Side-chain edits in an antibody against a nuclear transport factor 2 family protein

The target was a nuclear transport factor 2 family protein from Bacteroidota: MKQIKQTIEAFVKGGDTNDKELLDKVVHPAYQNIQDGFFKEKGIYVISKTEYLDLVDKKTFGGSPRTIHYESLEQMGNIAIAKVVLESKYLKFFSTIVSVFESDRWLVISNIPIVEIKEPIA

The starting binder was an antibody Fv: VH: EVQLVQSGAEVKKPGESLKISCKGSGYIFTQGFIGWVRQMPGKGLEWMGIIVPLFDVIRYSPSFQGQVTISADKSITTAYLQWSSLKASDTAMYYCARQSLQFNPDDILLWGQGTLVTVSS VL: DIVMTQTPLSSPVTLGQPASISCRSSQSLDNRFGTSDLSWLQQRPGQPPRLLIYEASNRFSGVPDRFSGSGAGTDFTLKISRVEAEDVGVYYCMQDTQLPFTFGGGTKVEIK

Computed backbone of the complex, before any changes:
């Protein structure tokens, strides 16, 4: 549980600070970021590890500090599923983050964010 | 490079309609929101309202609610400010401004060049 | 609406001397991330506004280091350490904590 949260928090921090090297350490090679839109009109986007790290490194994604609130965290052997609420200045993220235990460490293998503009700013 | 380019100056009569534009380029249009700002001759700046293209959200400042229409066309990365019936008191410089939804120290808040609207008999 | 009050309304300064502009908000602009949602803008004569300072104290890219911002809560200050001819114009504080975003009334900096 503690190690899983540390991995998830490093994953979030890696995006928030545009830190490609940190992300490379905590993101699984088979990673998929699955989201409905954000840059374009509605539609399912599946983004690989290489693509996600590139988008973060180029500051197309990330760059805003976010707070983390865990709605749930369930471990099923070598798989953990976290539902989190992330908040930045303008945005609220409802994310499902899947982690796997492999080679003596936890790695994030999937992120499924739903993004909304925050009510107080709107 | 990131740019906001506004439509040209307008000379209109009271009662006429008008739609002015603000075209963004050099950034992903849905990564920011566009605000419209009025500057009356010799006066300060006032936010009129904003549009958030990612969520199709429009919010007006109270004094501009019902006075103008803000819209956007994502396919051509353009925001609009529109009057159905201009008044002489609408004579002002109008700026668009783009605020990034994500923090980027090189790309936070950018301004268009302004559109002068003159409404006179 | 958050009311932003700037002082002074006009700041005539001798070339090369410092200028200081104050901004007070009707409520705190501090956020949960340890920064303040306060920006400073410059509008030179005949030009659109441009961003100088964000989050109360951070210089925007390309802004000379003679510009500095400070403050937190409801009280903020913009300082120009040595006013140059190109610094003539009107300076605005702006809050971006909540909609509608609001501006201070502006401070005109001019060379006397």
């Amino acid at each position: 549980m503690k190690q899983i949260k540390q991995t998830i928090e490093a994953f979030v921090k890696g995006g928030d600070t545009n830190d490609k090297e940190l992300l490379d350490k905590v993101v699984h090679p088979a990673y998929q970021n699955i989201q409905d839109g954000f840059f374009k009109e509605k539609g399912i986007y599946v983004i690989s590890k290489t693509e996600y790290l590139d988008l973060v490194d180029k500051k197309t994604f990330g760059g805003s500090p976010r707070t983390i609130h865990y709605e749930s965290l369930e471990q099923m052997g070598n798989i953990a599923i976290a539902k989190v609420v992330l908040e930045s200045k303008y945005l609220k993220f409802f994310s499902t983050i899947v982690s796997v235990f492999e080679s003596d460490r936890w790695l994030v293998i999937s992120n499924i964010p739903i993004v909304e503009i925050k009510e107080p700013i709107a | 490079e990131v740019q906001l380019v506004q439509s040209g100056a307008e000379v209109k009569k009271p009662g006429e309609s008008l739609k002015i534009s603000c075209k963004g380029s050099g950034y992903i249009f849905t990564q920011g929101f566009i605000g419209w700002v009025r500057q009356m001759p010799g006066k300060g700046l006032e936010w009129m309202g904003i549009i958030v293209p990612l969520f199709d959200v429009i919010r007006y400042s109270p004094s501009f609610q019902g006075q103008v229409t803000i819209s956007a066309d994502k396919s051509i990365t353009t925001a609009y400010l529109q009057w159905s019936s201009l008044k002489a008191s609408d004579t002002a410089m109008y700026y668009c401004a783009r605020q990034s939804l994500q923090f980027n120290p090189d790309d936070i808040l950018l301004w268009g060049q302004g559109t002068l609207v003159t409404v006179s008999s | 609406d958050i009311v932003m009050t700037q002082t002074p309304l006009s700041s005539p300064v001798t070339l090369g001397q410092p200028a200081s502009i104050s901004c007070r908000s009707s409520q705190s602009l501090d956020n949960r991330f340890g920064t303040s949602d306060l920006s400073w803008l410059q509008q030179r004569p005949g030009q659109p506004p441009r961003l100088l300072i964000y989050e109360a104290s951070n210089r925007f890219s390309g802004v000379p280091d003679r510009f500095s911002g400070s403050g937190a809560g409801t009280d903020f200050t913009l300082k120009i350490s040595r006013v140059e001819a190109e610094d003539v114009g009107v300076y605005y504080c702006m809050q971006d904590t909540q909609l509608p975003f609001t501006f201070g009334g502006g401070t005109k900096v001019e060379i006397k």

The heavy chain (HC) faced target loop residues F38, F39, T60 to S64 and Y90, plus strand residues L91 and V115 to I117. The light chain (LC) met target P65 to T67, E87 to Y90, and I121. Below, antibody residues carry HC or LC and unprefixed residues are the target's, all numbered sequentially along each chain. All structures and binding effects here were computed, not measured. Each round was compared with the incumbent, the best design so far.

Round 1 tried LC D96P in CDR-L3, where aspartate formed a salt bridge with K89 and a hydrogen bond with Y90. The edit was predicted to impair binding and was dropped. No reliable pose emerged, but proline's side chain can supply neither interaction.

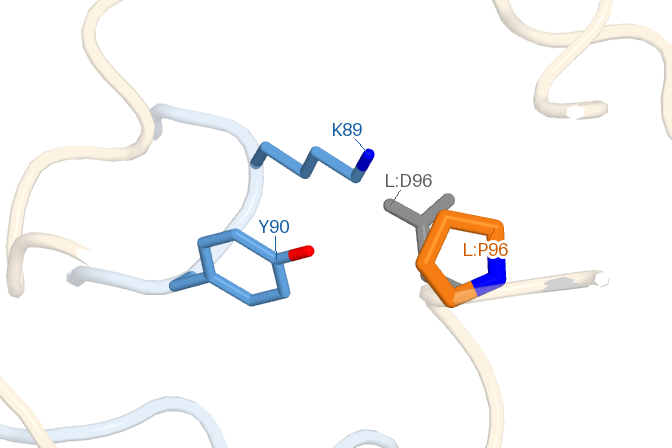
LC D96P overlaid on the earlier pose near K89 and Y90, with the old side chain gray, the new one orange and target residues blue. Each close-up shows one of several predicted models, with close polar atoms joined by dashes; the text goes by what most predictions agree on, which may be fewer bonds.

Round 2 tested HC F103H in CDR-H3, where phenylalanine rested on G63 and hydrogen-bonded through its backbone to S64. The variant was superior by the score and became the incumbent. Histidine kept that bond and packed against S64, while HC Q31 lost contact with F39. A smaller, polar ring may suit this glycine- and serine-containing loop, though the contacts offered no clear explanation.

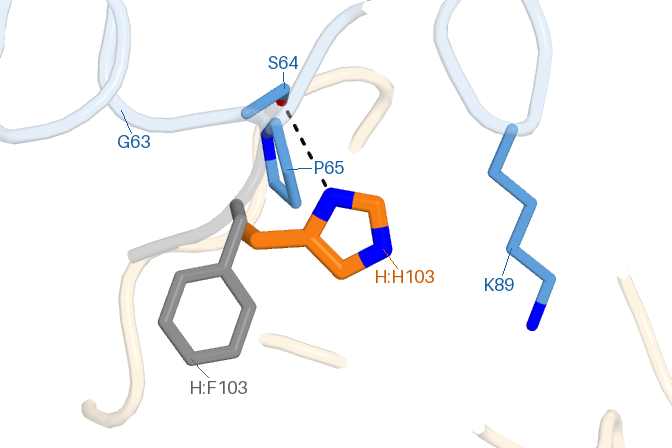
HC F103H beside G63, S64 and P65.

In round 3, LC D96G replaced the aspartate that engaged K89 and Y90. It was predicted to be severely damaging and was discarded. The variant could not be placed reliably. Glycine and proline have opposite effects on backbone flexibility, so the missing carboxylate was the likeliest shared cause.

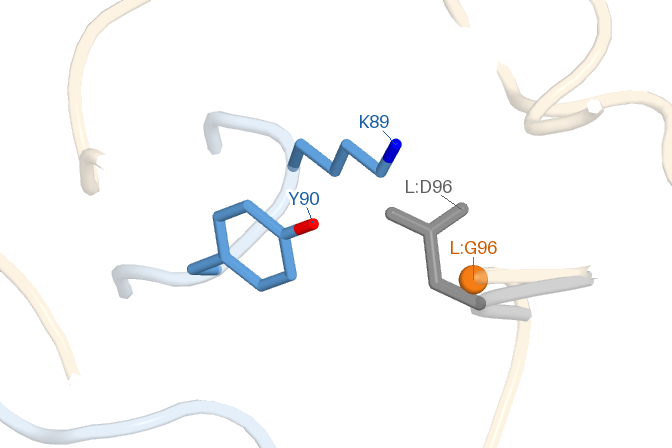
LC D96G overlaid on the earlier pose near K89 and Y90.

Round 4 made LC L99I in CDR-L3, where leucine touched P120 and I121. This was expected to hurt, so leucine stayed. Isoleucine retained only I121, suggesting that branching nearer the backbone fitted less well.

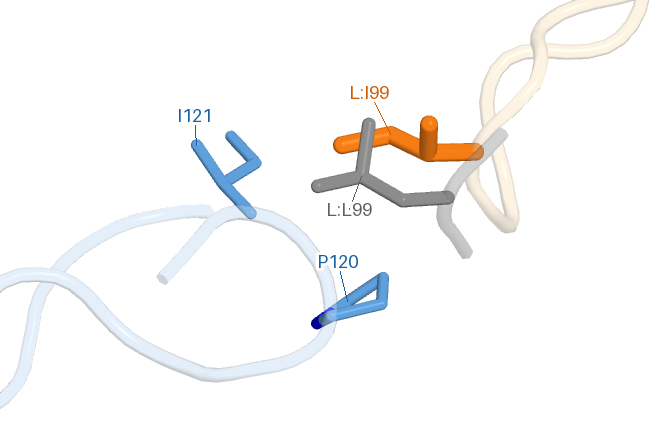
LC L99I beside P120 and I121.

Round 5 combined HC Q31M + LC R32K. The CDR-H1 glutamine had hydrogen-bonded to the T60 backbone, and the CDR-L1 arginine had formed a salt bridge with E87 near the like-charged K118. The pair was predicted to boost binding greatly and was carried forward. Methionine lay against F39, while lysine kept the bridge and packed against E87, still near K118. HC V57 also gained contact with I117, and LC F33 with K89. A flexible, nonpolar methionine plausibly suited the aromatic F39, but neither edit was tested alone.

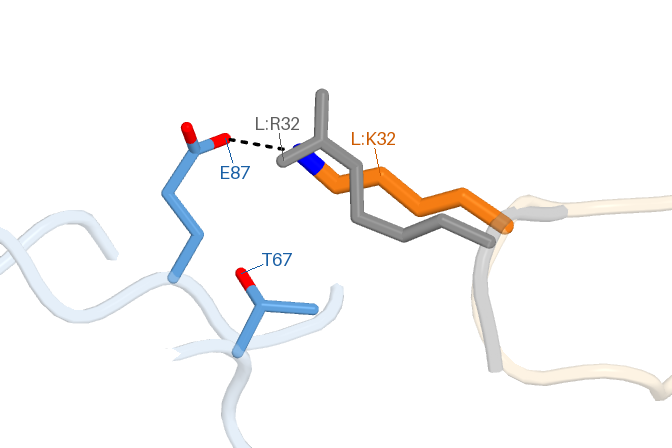
LC R32K beside T67 and E87.

Round 6 introduced LC F33Y in CDR-L1, where phenylalanine contacted P65, T67, E87, S88 and K89. It was inferior by the score, and the incumbent stood. Tyrosine hydrogen-bonded to K118 and the S88 backbone but lost P65 and K89. The new bonds apparently did not repay the lost packing.

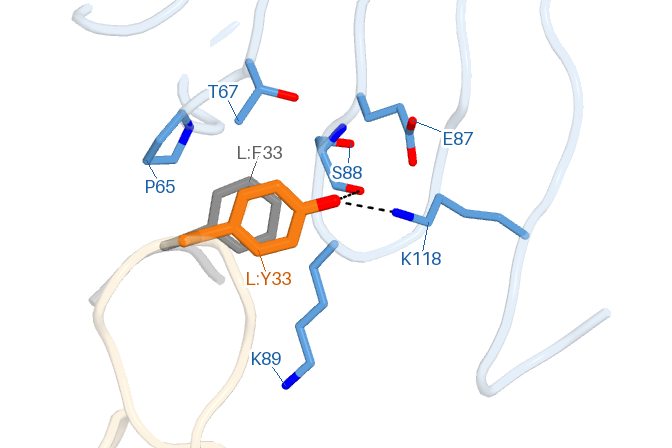
LC F33Y among P65, T67, E87, S88, K89 and K118.

Round 7 tried HC R59Y in CDR-H2, where arginine hydrogen-bonded to the A122 backbone. Predicted to diminish binding, the edit was set aside. Tyrosine found no consistent partner, and neighboring contacts with I117 and I121 shifted. Arginine's long, flexible donor probably reached the target's end more easily.

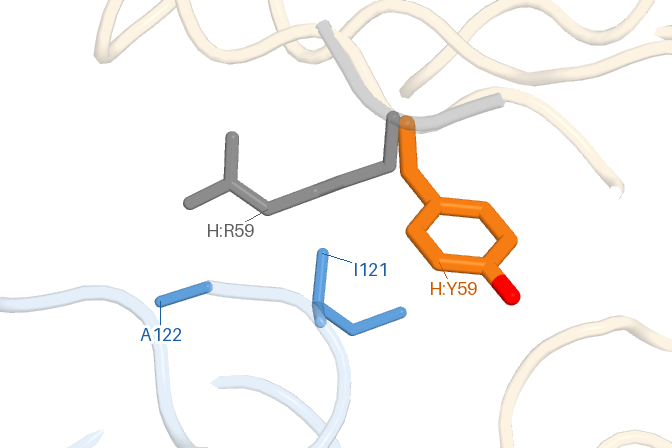
HC R59Y beside I121 and A122.

Round 8 paired HC V57A + LC F101M, changing a CDR-H2 valine against I117 and a CDR-L3 phenylalanine against P120. The variant was far inferior by the score and was not kept. It gave no dependable pose. Both nonpolar contacts may have suffered, but the blame could not be divided.

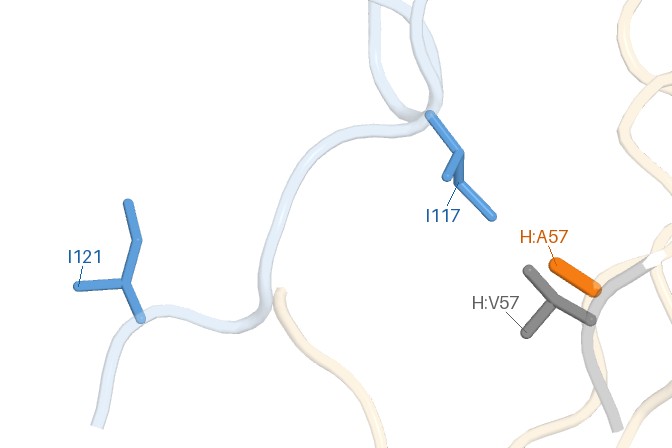
HC V57A beside I117 and I121.

Round 9 tested HC Q102N + LC F33H. The CDR-H3 glutamine had hydrogen-bonded to the G62 backbone, and the phenylalanine had spanned P65, T67 and E87 to K89. Together the edits were expected to hurt, and both were dropped. Asparagine bonded to the T60 and G62 backbones, and HC N104 to that of K59, but histidine touched only S88. Reduced ring packing would echo round 6, although this pair did not isolate it.

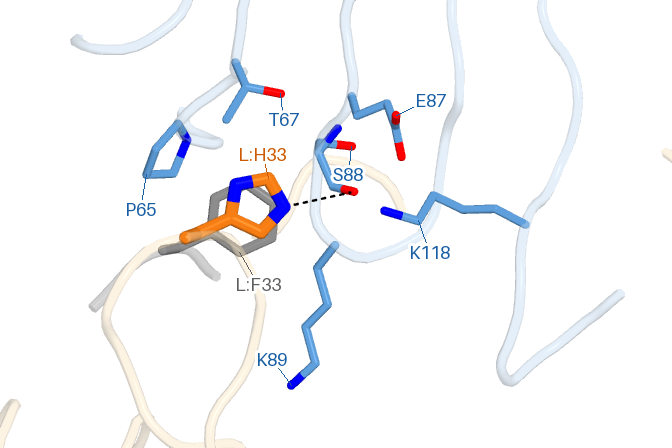
LC F33H among P65, T67, E87, S88 and K89.

Round 10 made HC L54Y in CDR-H2, where the incumbent's leucine had no persistent target contact. The edit was predicted to be advantageous and joined the incumbent. Tyrosine hydrogen-bonded to the D36 and F38 backbones and packed against G37, F38 and K42. HC F55 and HC L101 also gained F38, HC T30 moved its hydrogen bond from F39 to F38, and HC Q102 lost its bond to G62. The hydroxyl-bearing ring probably anchored a loop that leucine had engaged poorly.

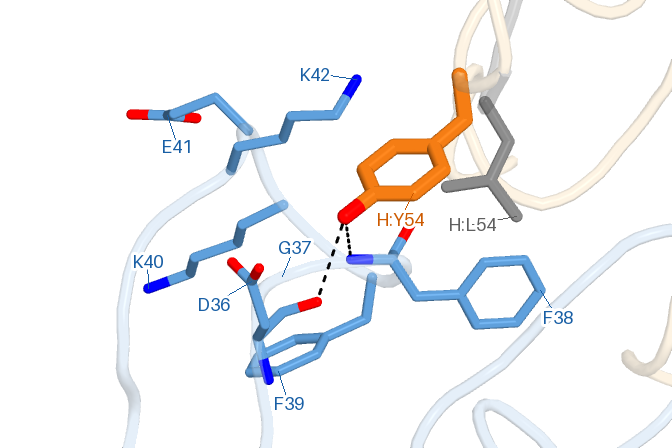
HC L54Y along the target segment D36 to K42.

In round 11, HC L101G removed a CDR-H3 side chain nestled against F38, Y90 and L91. This was predicted to impair binding sharply, so leucine remained. No trustworthy pose resulted, but glycine would presumably leave a gap in this hydrophobic cluster and loosen the loop.

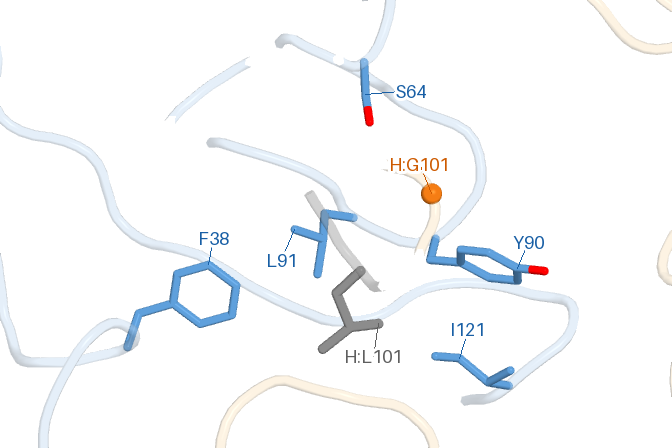
HC L101G overlaid on the earlier pose near F38, Y90 and L91.

Round 12 combined HC H103F + LC F101S. The histidine by then only grazed G62 and G63, while the LC phenylalanine lay on P120. The pair was predicted to diminish binding and was rejected. HC F103 contacted G63 and made a backbone hydrogen bond to S64, but serine had no lasting contact. Heavy-chain packing on I121 receded, despite gains that included a salt bridge from HC R59 to E119. Either reversing round 2 or uncovering P120 could have been responsible.

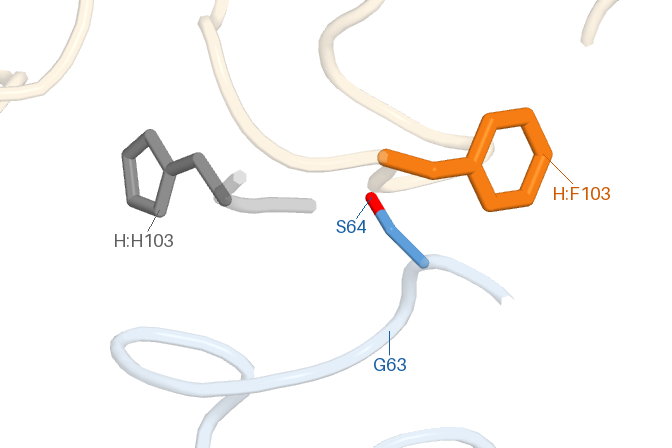
HC H103F beside G63 and S64, with the old binder overlaid on the new pose.

Round 13 tried HC I50L in CDR-H2, where isoleucine touched I121. It was predicted to be tolerated, with no clear gain, and the incumbent stayed. Leucine also reached I121, suggesting that either shape served, although contacts elsewhere with T60, G62 and Y90 lapsed.

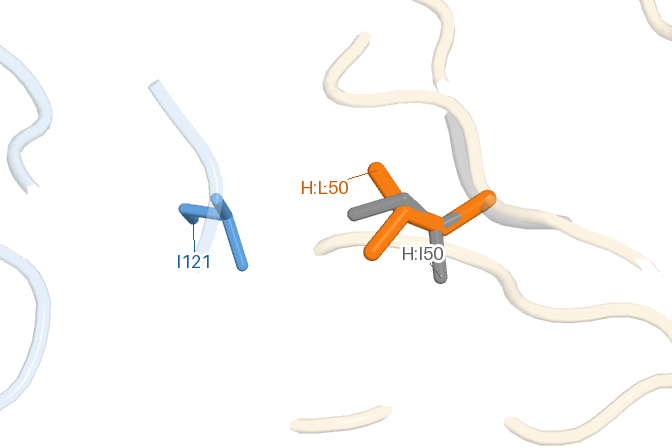
HC I50L beside I121.

Round 14 tested HC Q102W, where glutamine now rested against G62. The variant was about level by the score and was not adopted. Tryptophan reached F38, F61, G62, L91 and F93, while HC I28 lost T60, HC F55 lost L91, and HC V52 traded I121 for I117. The gains and losses may have cancelled.

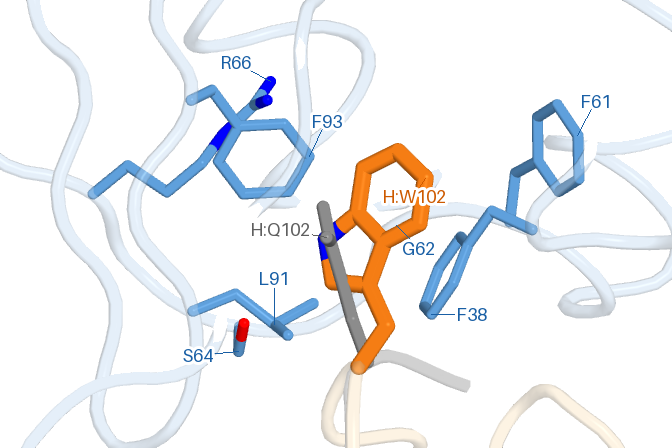
HC Q102W among F38, F61, G62, L91 and F93.

The best design overall, far superior to the start by the score, carried HC Q31M + HC L54Y + HC F103H + LC R32K: VH: EVQLVQSGAEVKKPGESLKISCKGSGYIFTMGFIGWVRQMPGKGLEWMGIIVPYFDVIRYSPSFQGQVTISADKSITTAYLQWSSLKASDTAMYYCARQSLQHNPDDILLWGQGTLVTVSS VL: DIVMTQTPLSSPVTLGQPASISCRSSQSLDNKFGTSDLSWLQQRPGQPPRLLIYEASNRFSGVPDRFSGSGAGTDFTLKISRVEAEDVGVYYCMQDTQLPFTFGGGTKVEIK

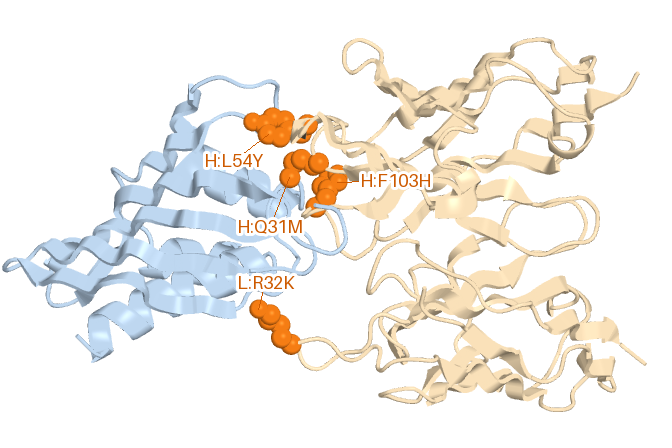
The final complex, with the target pale blue, the binder pale orange and side chains that differ from the start as orange spheres.

The predictions favored nonpolar packing around F38, F39, Y90 and L91, with leucine at HC 101 and a tyrosine at HC 54 that also bonded to the target backbone. They favored aspartate at LC 96 facing K89 and Y90, arginine at HC 59, histidine at HC 103, phenylalanine at LC 33 and leucine at LC 99. Methionine at HC 31 and lysine at LC 32 were supported only as a pair, as was keeping valine at HC 57 with phenylalanine at LC 101. HC 50 and HC 102 each accepted an alternative. The changes to avoid, by these predictions, were removing the charge opposite K89, stripping side chains from hydrophobic contacts, and trading broad ring packing for extra hydrogen bonds.